# Fitting a nanobody to a helical face of YciE

How does a binder grip a surface that is partly oily and partly charged? The site on YciE, a ferritin-like metal-binding protein from Rhodospira, is mostly helical and sets aromatic and aliphatic side chains beside acidic and basic ones. A binder must cover the former without stranding the latter away from water.

Target sequence: MAHALEQSSAPVADYGYLEALTRQHRQVDEIRALFKEHTDQTAALIRNTSTDFRTVAQSCLERCNAGETVESDVLDALVDGITTWESTLSQDQDELARALDIAEQAAREENPAVLPVLAEAGRELAGINTENAEICRDARWTLMAVRARCQPGAPVGPIQGQPMDLDAYERSLG

Starting nanobody: QVQLQESGGGLVQAGGSLRLSCAASGSIRSIILMGWYRQAPGKQREFVAISLTMPGLTAGSVKGRFTISRDNAKNTVYLQMNSLEPEDTAVYYCNVQTRNYDYWGQGTQVTVSA

Backbone model:
Amino acid sequence: MAHALEQSSAPVADYGYLEALTRQHRQVDEIRALFKEHTDQTAALIRNTSTDFRTVAQSCLERCNAGETVESDVLDALVDGITTWESTLSQDQDELARALDIAEQAAREENPAVLPVLAEAGRELAGINTENAEICRDARWTLMAVRARCQPGAPVGPIQGQPMDLDAYERSLG
Amino acid sequence: QVQLQESGGGLVQAGGSLRLSCAASGSIRSIILMGWYRQAPGKQREFVAISLTMPGLTAGSVKGRFTISRDNAKNTVYLQMNSLEPEDTAVYYCNVQTRNYDYWGQGTQVTVSA
Repeated sequence: MAHALEQSSAPVADYGYLEALTRQHRQVDEIRALFKEHTDQTAALIRNTSTDFRTVAQSCLERCNAGETVESDVLDALVDGITTWESTLSQDQDELARALDIAEQAAREENPAVLPVLAEAGRELAGINTENAEICRDARWTLMAVRARCQPGAPVGPIQGQPMDLDAYERSLG
Repeated sequence: QVQLQESGGGLVQAGGSLRLSCAASGSIRSIILMGWYRQAPGKQREFVAISLTMPGLTAGSVKGRFTISRDNAKNTVYLQMNSLEPEDTAVYYCNVQTRNYDYWGQGTQVTVSA
């Protein structure tokens, strides 16, 4: 069962595989493939989460441009969520840096042929965090524009109900 | 069109817990977010929680007591409500948003007795 959980203090990924795979007696090409597998998993997790914030922020803006309002409590929750996610990405970057140092030392001592592959994985992982920080910044700016331009009040959009409208519930009570 | 099926409401004593469920079906690929709102008699509807693909976000007034989670395989969102208080008494509504349209559940009554 999958859960959408608030992430607040733990790093996104366990980077212990960087050292573990570096110490293995494997062909360098095999180690490269295993690093890529883990890197792709981390990239998908980070990108999906950051993209969710951007998508919701863009939807808020589109509704705002169509004359609807967005509740301030919802905007506050989204901005707080982006802030928490940015903190999580920063902690993840710190963990990556530490794990890379450990793996690089292991490579120099036991498996120098892996050093270029490890450096490649490290650059890819660091680039993922940088890209997604930009997505979060863009999402935040979009939400601030919504806050600045949309006045609270009755919705004035297409046929959908007003924010917090109870029409379906009241009709079902008959 | 998106159809919503809510469940899990009821009567509970203060300090107790309930878990609400909302399953979405139909045009589910267009869903941007799922969430919960509530309305007590004589009050305006208020935001409780929303779930993106990964993070669950809650209103400040229920932070720490309520947790939202989502089972993407079942297109179902859950609201776990702990440490319930009489002021949590309300009809709880599942809300699903697409780009241009909101869908609302029929509501489920939660009553918290002193």

Every structure and outcome here comes from computation, not measurement. Numbering is sequential along each chain rather than by antibody convention. Each mutant is made from, and compared with, the best so far, called the working design.

## p.Leu33Asn + p.Leu52Tyr + p.Pro55Lys

Do these changes strengthen, weaken or preserve predicted binding? They weaken it greatly.

In the starting design, CDR1 Leu33 and CDR2 Leu52 rest on target Val56, Leu52 also meets Asp52 and Phe53, and CDR2 Pro55 lies against Thr49 and Phe53. The mutant has no reliable pose. Polar groups may suit this largely oily patch poorly, but no single change can be blamed.

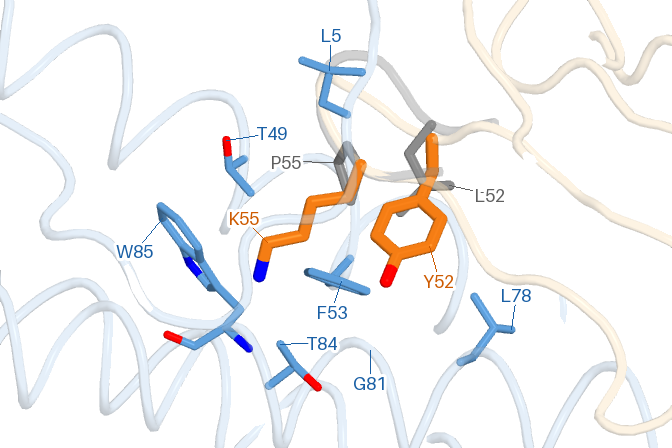
Changes p.Leu52Tyr and p.Pro55Lys, overlaid on the earlier pose near target Thr49 and Phe53, with old side chains gray, new ones orange and target residues blue. Throughout, dashed lines are the polar contacts of just the one model drawn; only those that persist from model to model count as bonds in the text.

## p.Leu57Ala

Is this mutant predicted to improve on the working design? No, it is a large step backward.

CDR2 Leu57 nestles against target Ala77 and Leu78. With alanine, the binder cannot be placed confidently, perhaps because a methyl group is too short to cover that hydrophobic surface.

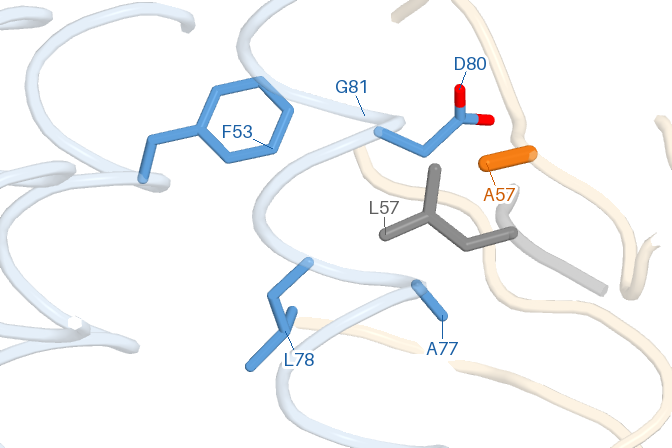
Change p.Leu57Ala near target Phe53, Ala77 and Leu78.

## p.Asp102Trp

Does this change impair modelled binding? Yes, it does.

CDR3 Asp102 forms a salt bridge with target Arg63. Tryptophan removes the charge and adds bulk, and either could explain why no dependable pose emerges.

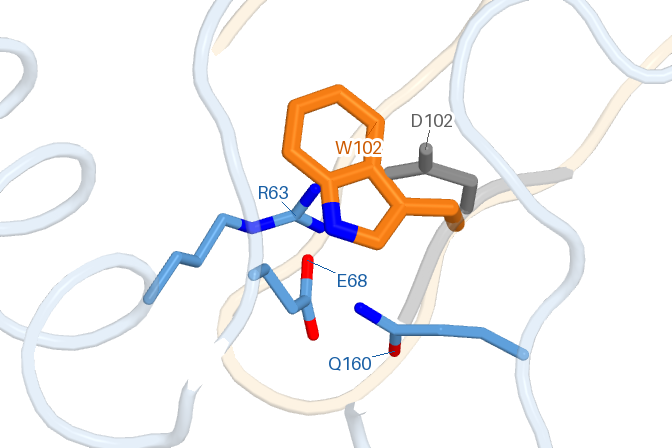
Change p.Asp102Trp, overlaid on the earlier pose near target Arg63 and Glu68.

## p.Ile50Asn + p.Leu57Val + p.Arg99Ser

Is the binder now expected to attach better? No, far less well.

CDR2 Ile50 and Leu57 both touch target Leu78, while CDR3 Arg99 pairs with target Glu62. The mutant trims hydrophobic cover and removes that positive charge at once. Its pose is uncertain, and the costs cannot be separated.

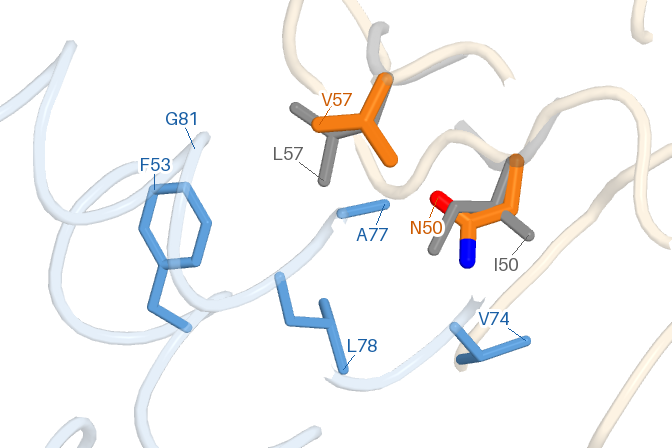
Changes p.Leu57Val and p.Ile50Asn, overlaid on the earlier pose near target Val74, Ala77 and Leu78.

## p.Leu57Tyr

What does tyrosine here do to estimated binding? It weakens it sharply.

Leucine's fit against target Ala77 and Leu78 gives way to an unresolved pose. Since shrinking this residue also hurts, the spot seems to select for shape, which a flat, hydroxyl-tipped ring may not match.

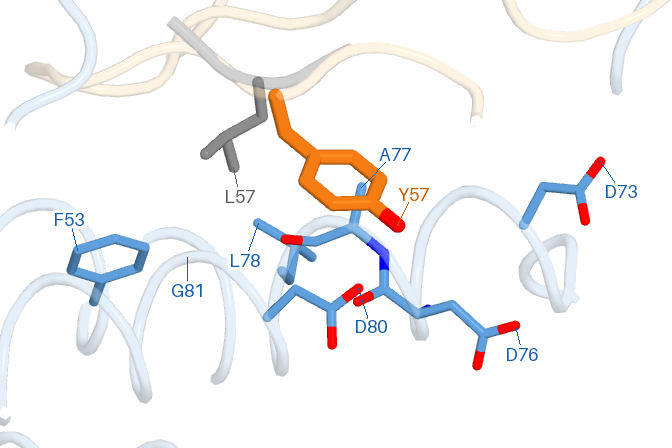
Change p.Leu57Tyr, overlaid on the earlier pose near target Ala77, Leu78 and Asp80.

## p.Thr53Ser

Does this mutant come out ahead in the prediction? Yes, and it becomes the working design.

In CDR2, Ser53 hydrogen-bonds to target Asp52 just as threonine does, including through the backbone. The pose shifts, so losing a methyl group may let the loop settle, but these contacts alone do not explain the gain.

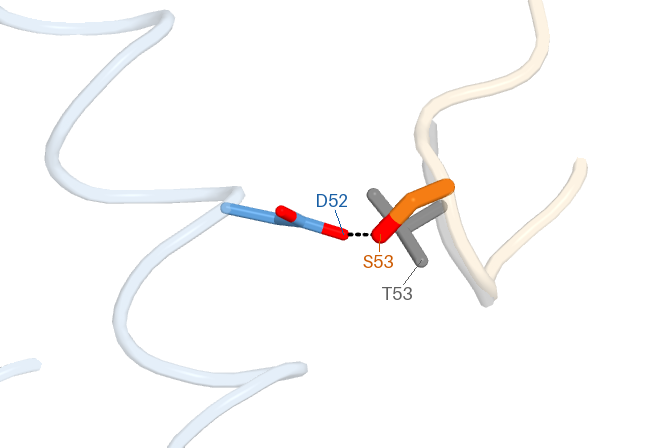
Change p.Thr53Ser beside target Asp52, with the old binder overlaid on the new pose.

## p.Pro55Phe

Is computed binding harmed by this change? No, it improves, and Phe55 is carried forward.

The binder's proline touches target Thr49 and Phe53. Phenylalanine leaves Thr49, keeps Phe53 and reaches Gly81, Thr84 and Trp85. Burying a broad ring among aromatic neighbors plausibly outweighs the backbone hydrogen bond from binder Met54 to target Asp52 that disappears as the pose adjusts.

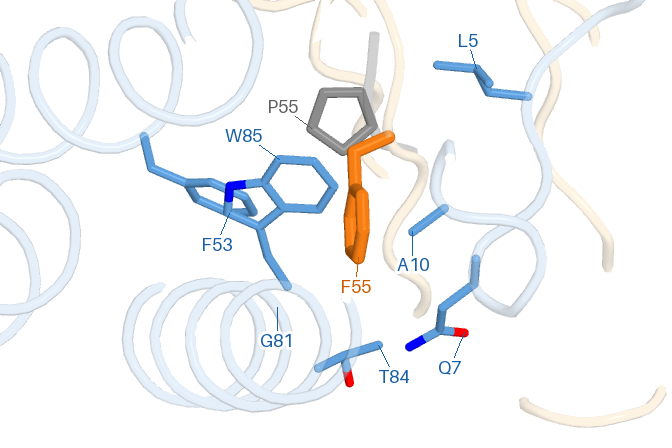
Change p.Pro55Phe among target Phe53, Gly81, Thr84 and Trp85.

## p.Gln97Glu

Should we expect a firmer hold after this change? No, the predicted hold is weaker.

CDR3 Gln97 only grazes target Arg63, whereas glutamate forms a salt bridge with it and a hydrogen bond to target Ser59. However, the binder moves, and its Thr98 loses a backbone hydrogen bond to Arg63. The new bonds may not repay that loss and the cost of stripping water from a charge.

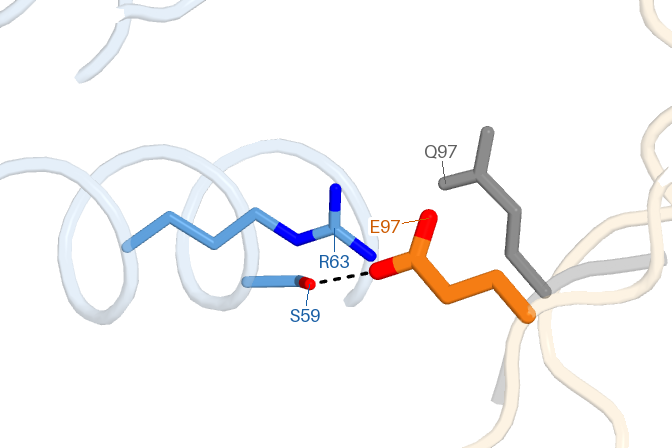
Change p.Gln97Glu beside target Ser59 and Arg63.

## p.Leu57Ile

Does this isomer strengthen, weaken or preserve binding? It weakens it, by this estimate.

Isoleucine keeps leucine's contacts with target Ala77 and Leu78 and adds Phe53 and Gly81 in a shifted pose. Contacts alone do not account for the decline; branching nearer the backbone may make the fit less comfortable.

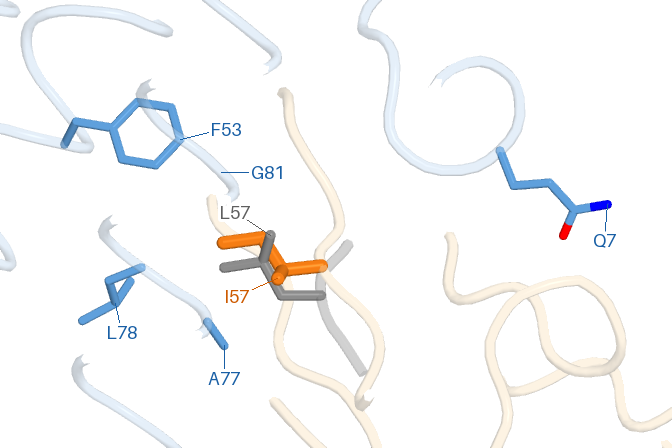
Change p.Leu57Ile near target Phe53, Ala77, Leu78 and Gly81.

## p.Gly56Asp

Is this mutant a predicted improvement? No, it falls far behind.

CDR2 Gly56 merely brushes target Glu6 and Gln7, yet aspartate leaves the complex without a convincing pose. The loop may need glycine's backbone freedom, or the added acid may be repelled by Glu6.

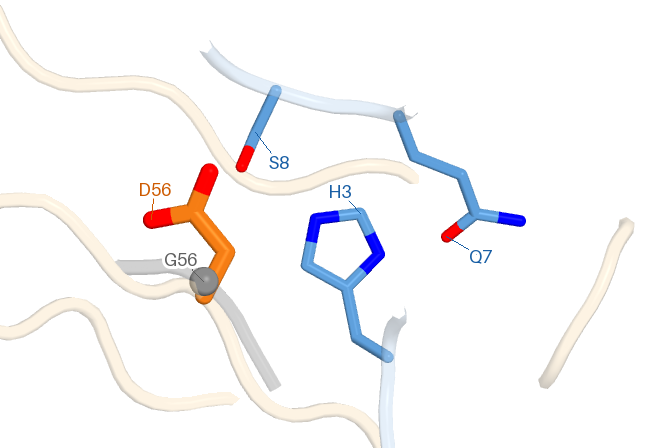
Change p.Gly56Asp near target His3, Gln7 and Ser8.

## p.Leu52Asp + p.Ser53Thr + p.Thr98Arg

Do these changes impair binding in the model? Yes, severely.

Binder Leu52 covers target Asp52, Phe53 and Val56, Ser53 bonds to Asp52, and the Thr98 backbone bonds to Arg63. The mutant's placement is unclear. It could set acid against acid and arginine against arginine, while also undoing the favorable serine, so several causes are possible.

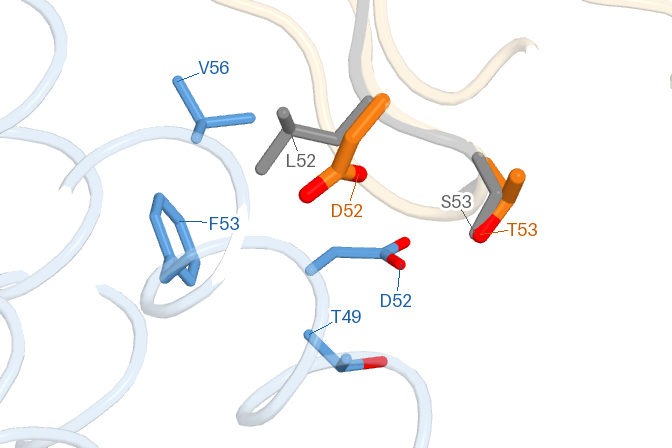
Changes p.Leu52Asp and p.Ser53Thr, overlaid on the earlier pose near target Asp52, Phe53 and Val56.

## p.Leu57Gln

Is the binder predicted to attach better with glutamine here? No, much less well.

Glutamine is close to leucine in size, but offers a polar amide to target Ala77 and Leu78, and no trustworthy pose results. The position appears to need hydrophobicity as well as shape.

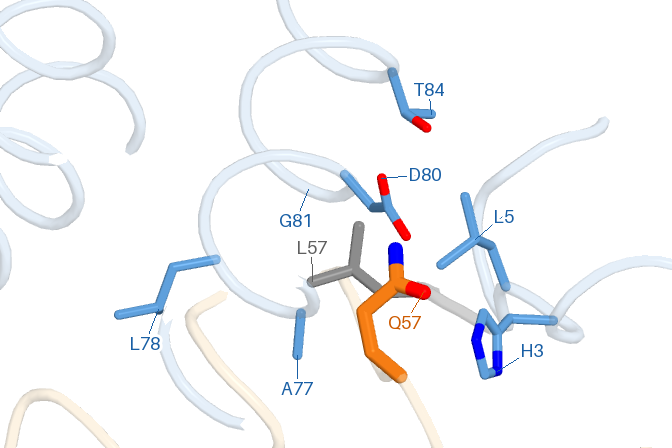
Change p.Leu57Gln near target Ala77, Leu78 and Asp80.

## p.Met54Phe + p.Leu57Ala + p.Gln97Glu

Which way does this combination move estimated binding? Steeply downward.

In a shifted pose, Phe54 trades methionine's contact with target Leu45 for Asn48, Thr49 and a backbone hydrogen bond to Asp52. Binder Ser53 loses a hydrogen bond to Asp52, Ala57 leaves Leu78 and scarcely reaches Ala77, and Glu97 only skims Arg63. The alanine and glutamate each hurt alone, so Phe54 cannot be judged.

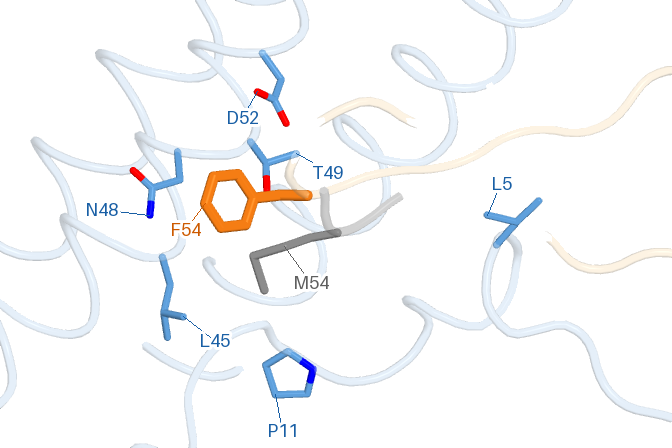
Change p.Met54Phe near target Leu45, Asn48, Thr49 and Asp52.

## p.Ile32Arg + p.Leu52Ser + p.Ser53Gln

Does this mutant overtake the working design in the prediction? No, it is far worse.

CDR1 Ile32 leans on target Thr55 and Val56, Leu52 shares Val56, and Ser53 bonds to Asp52. After the changes, no clear binding arrangement is found. Losing hydrophobic cover over Val56 is a plausible cause, though the longer residue at 53 may contribute.

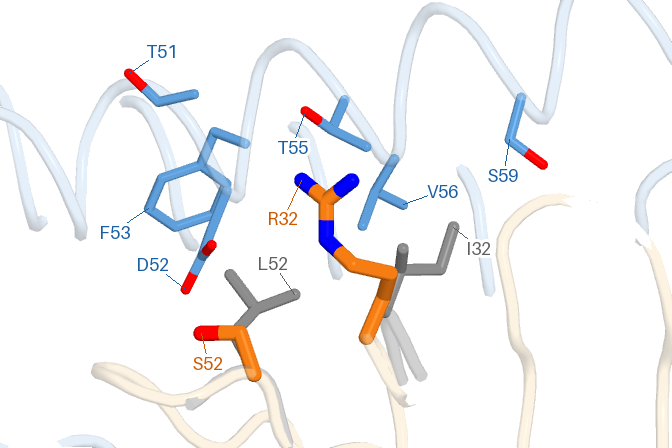
Changes p.Ile32Arg and p.Leu52Ser, overlaid on the earlier pose near target Phe53, Thr55 and Val56.

## p.Leu33Gln + p.Gln97Glu + p.Asn100Asp

Does modelled binding suffer from these changes? No, it improves, and this mutant becomes the working design.

Glu97 again engages target Ser59 and Arg63. Gln33 gives up leucine's contact with Val56, and CDR3 Asp100 loses asparagine's faint touch on Arg63; neither contacts the target consistently. The binder also loses the Thr98 backbone bond and Asp102 salt bridge to Arg63, and the Arg99 salt bridge to Glu62.

The contacts do not explain the gain. Since Glu97 alone is unfavorable, one or both companion changes seem to matter, perhaps indirectly.

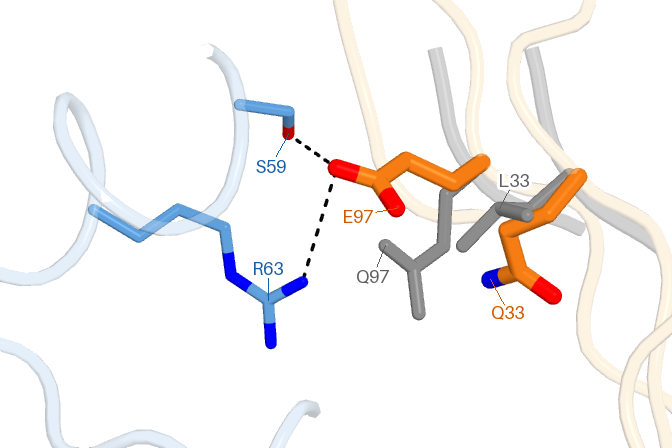
Changes p.Gln97Glu and p.Leu33Gln, with target Ser59 and Arg63 drawn and the old binder overlaid on the new pose.

## p.Ser53Ala

Is the binder expected to attach better without this hydroxyl? No, about as before, so serine stays.

The pose shifts, and Ala53 sits only lightly against target Asp52, without serine's hydrogen bonds. Those bonds appear dispensable here. Together with serine's advantage over threonine, this suggests that small size matters more.

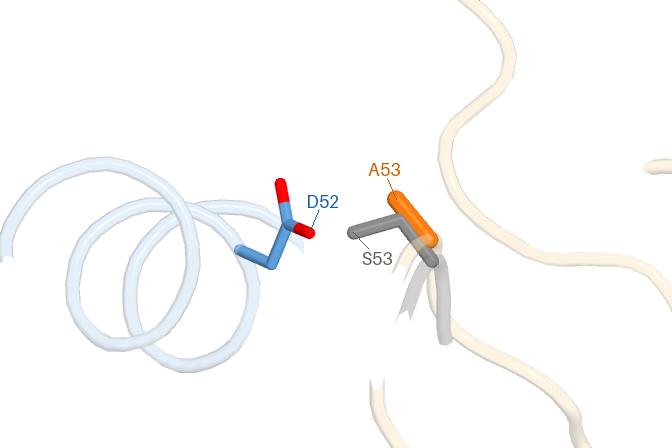
Change p.Ser53Ala beside target Asp52.

## What this target asks of a binder

The best design carries p.Leu33Gln + p.Thr53Ser + p.Pro55Phe + p.Gln97Glu + p.Asn100Asp. It is predicted to bind far better than the start, with moderate confidence in the modelled interface.

Final nanobody: QVQLQESGGGLVQAGGSLRLSCAASGSIRSIIQMGWYRQAPGKQREFVAISLSMFGLTAGSVKGRFTISRDNAKNTVYLQMNSLEPEDTAVYYCNVETRDYDYWGQGTQVTVSA

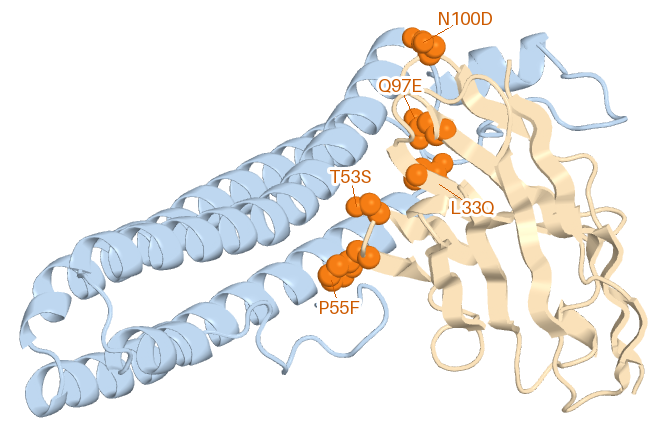
The final complex, with the target pale blue, the binder pale orange and side chains that differ from the start shown as orange spheres.

The predictions favor a hydrophobic interface built around CDR2. Binder position 55 benefits from phenylalanine against target Phe53 and Trp85, and position 57 prefers leucine over every alternative tried against Ala77 and Leu78. Binder Ile32 and Leu52 cover Val56, Ile50 meets Leu78, Met54 meets Leu45, and framework Phe47 lies on Asp73, Val74 and Ala77, though none of these is tested alone.

Nearby, the predictions favor serine or alanine at binder position 53 and glycine over aspartate at 56. Glu97 reaches target Ser59 and Arg63, but is favored only in the company of Gln33 and Asp100. They argue against replacing Leu57, swapping Asp102 for tryptophan while it pairs with Arg63, and combinations that make positions 32, 50 or 52 more polar.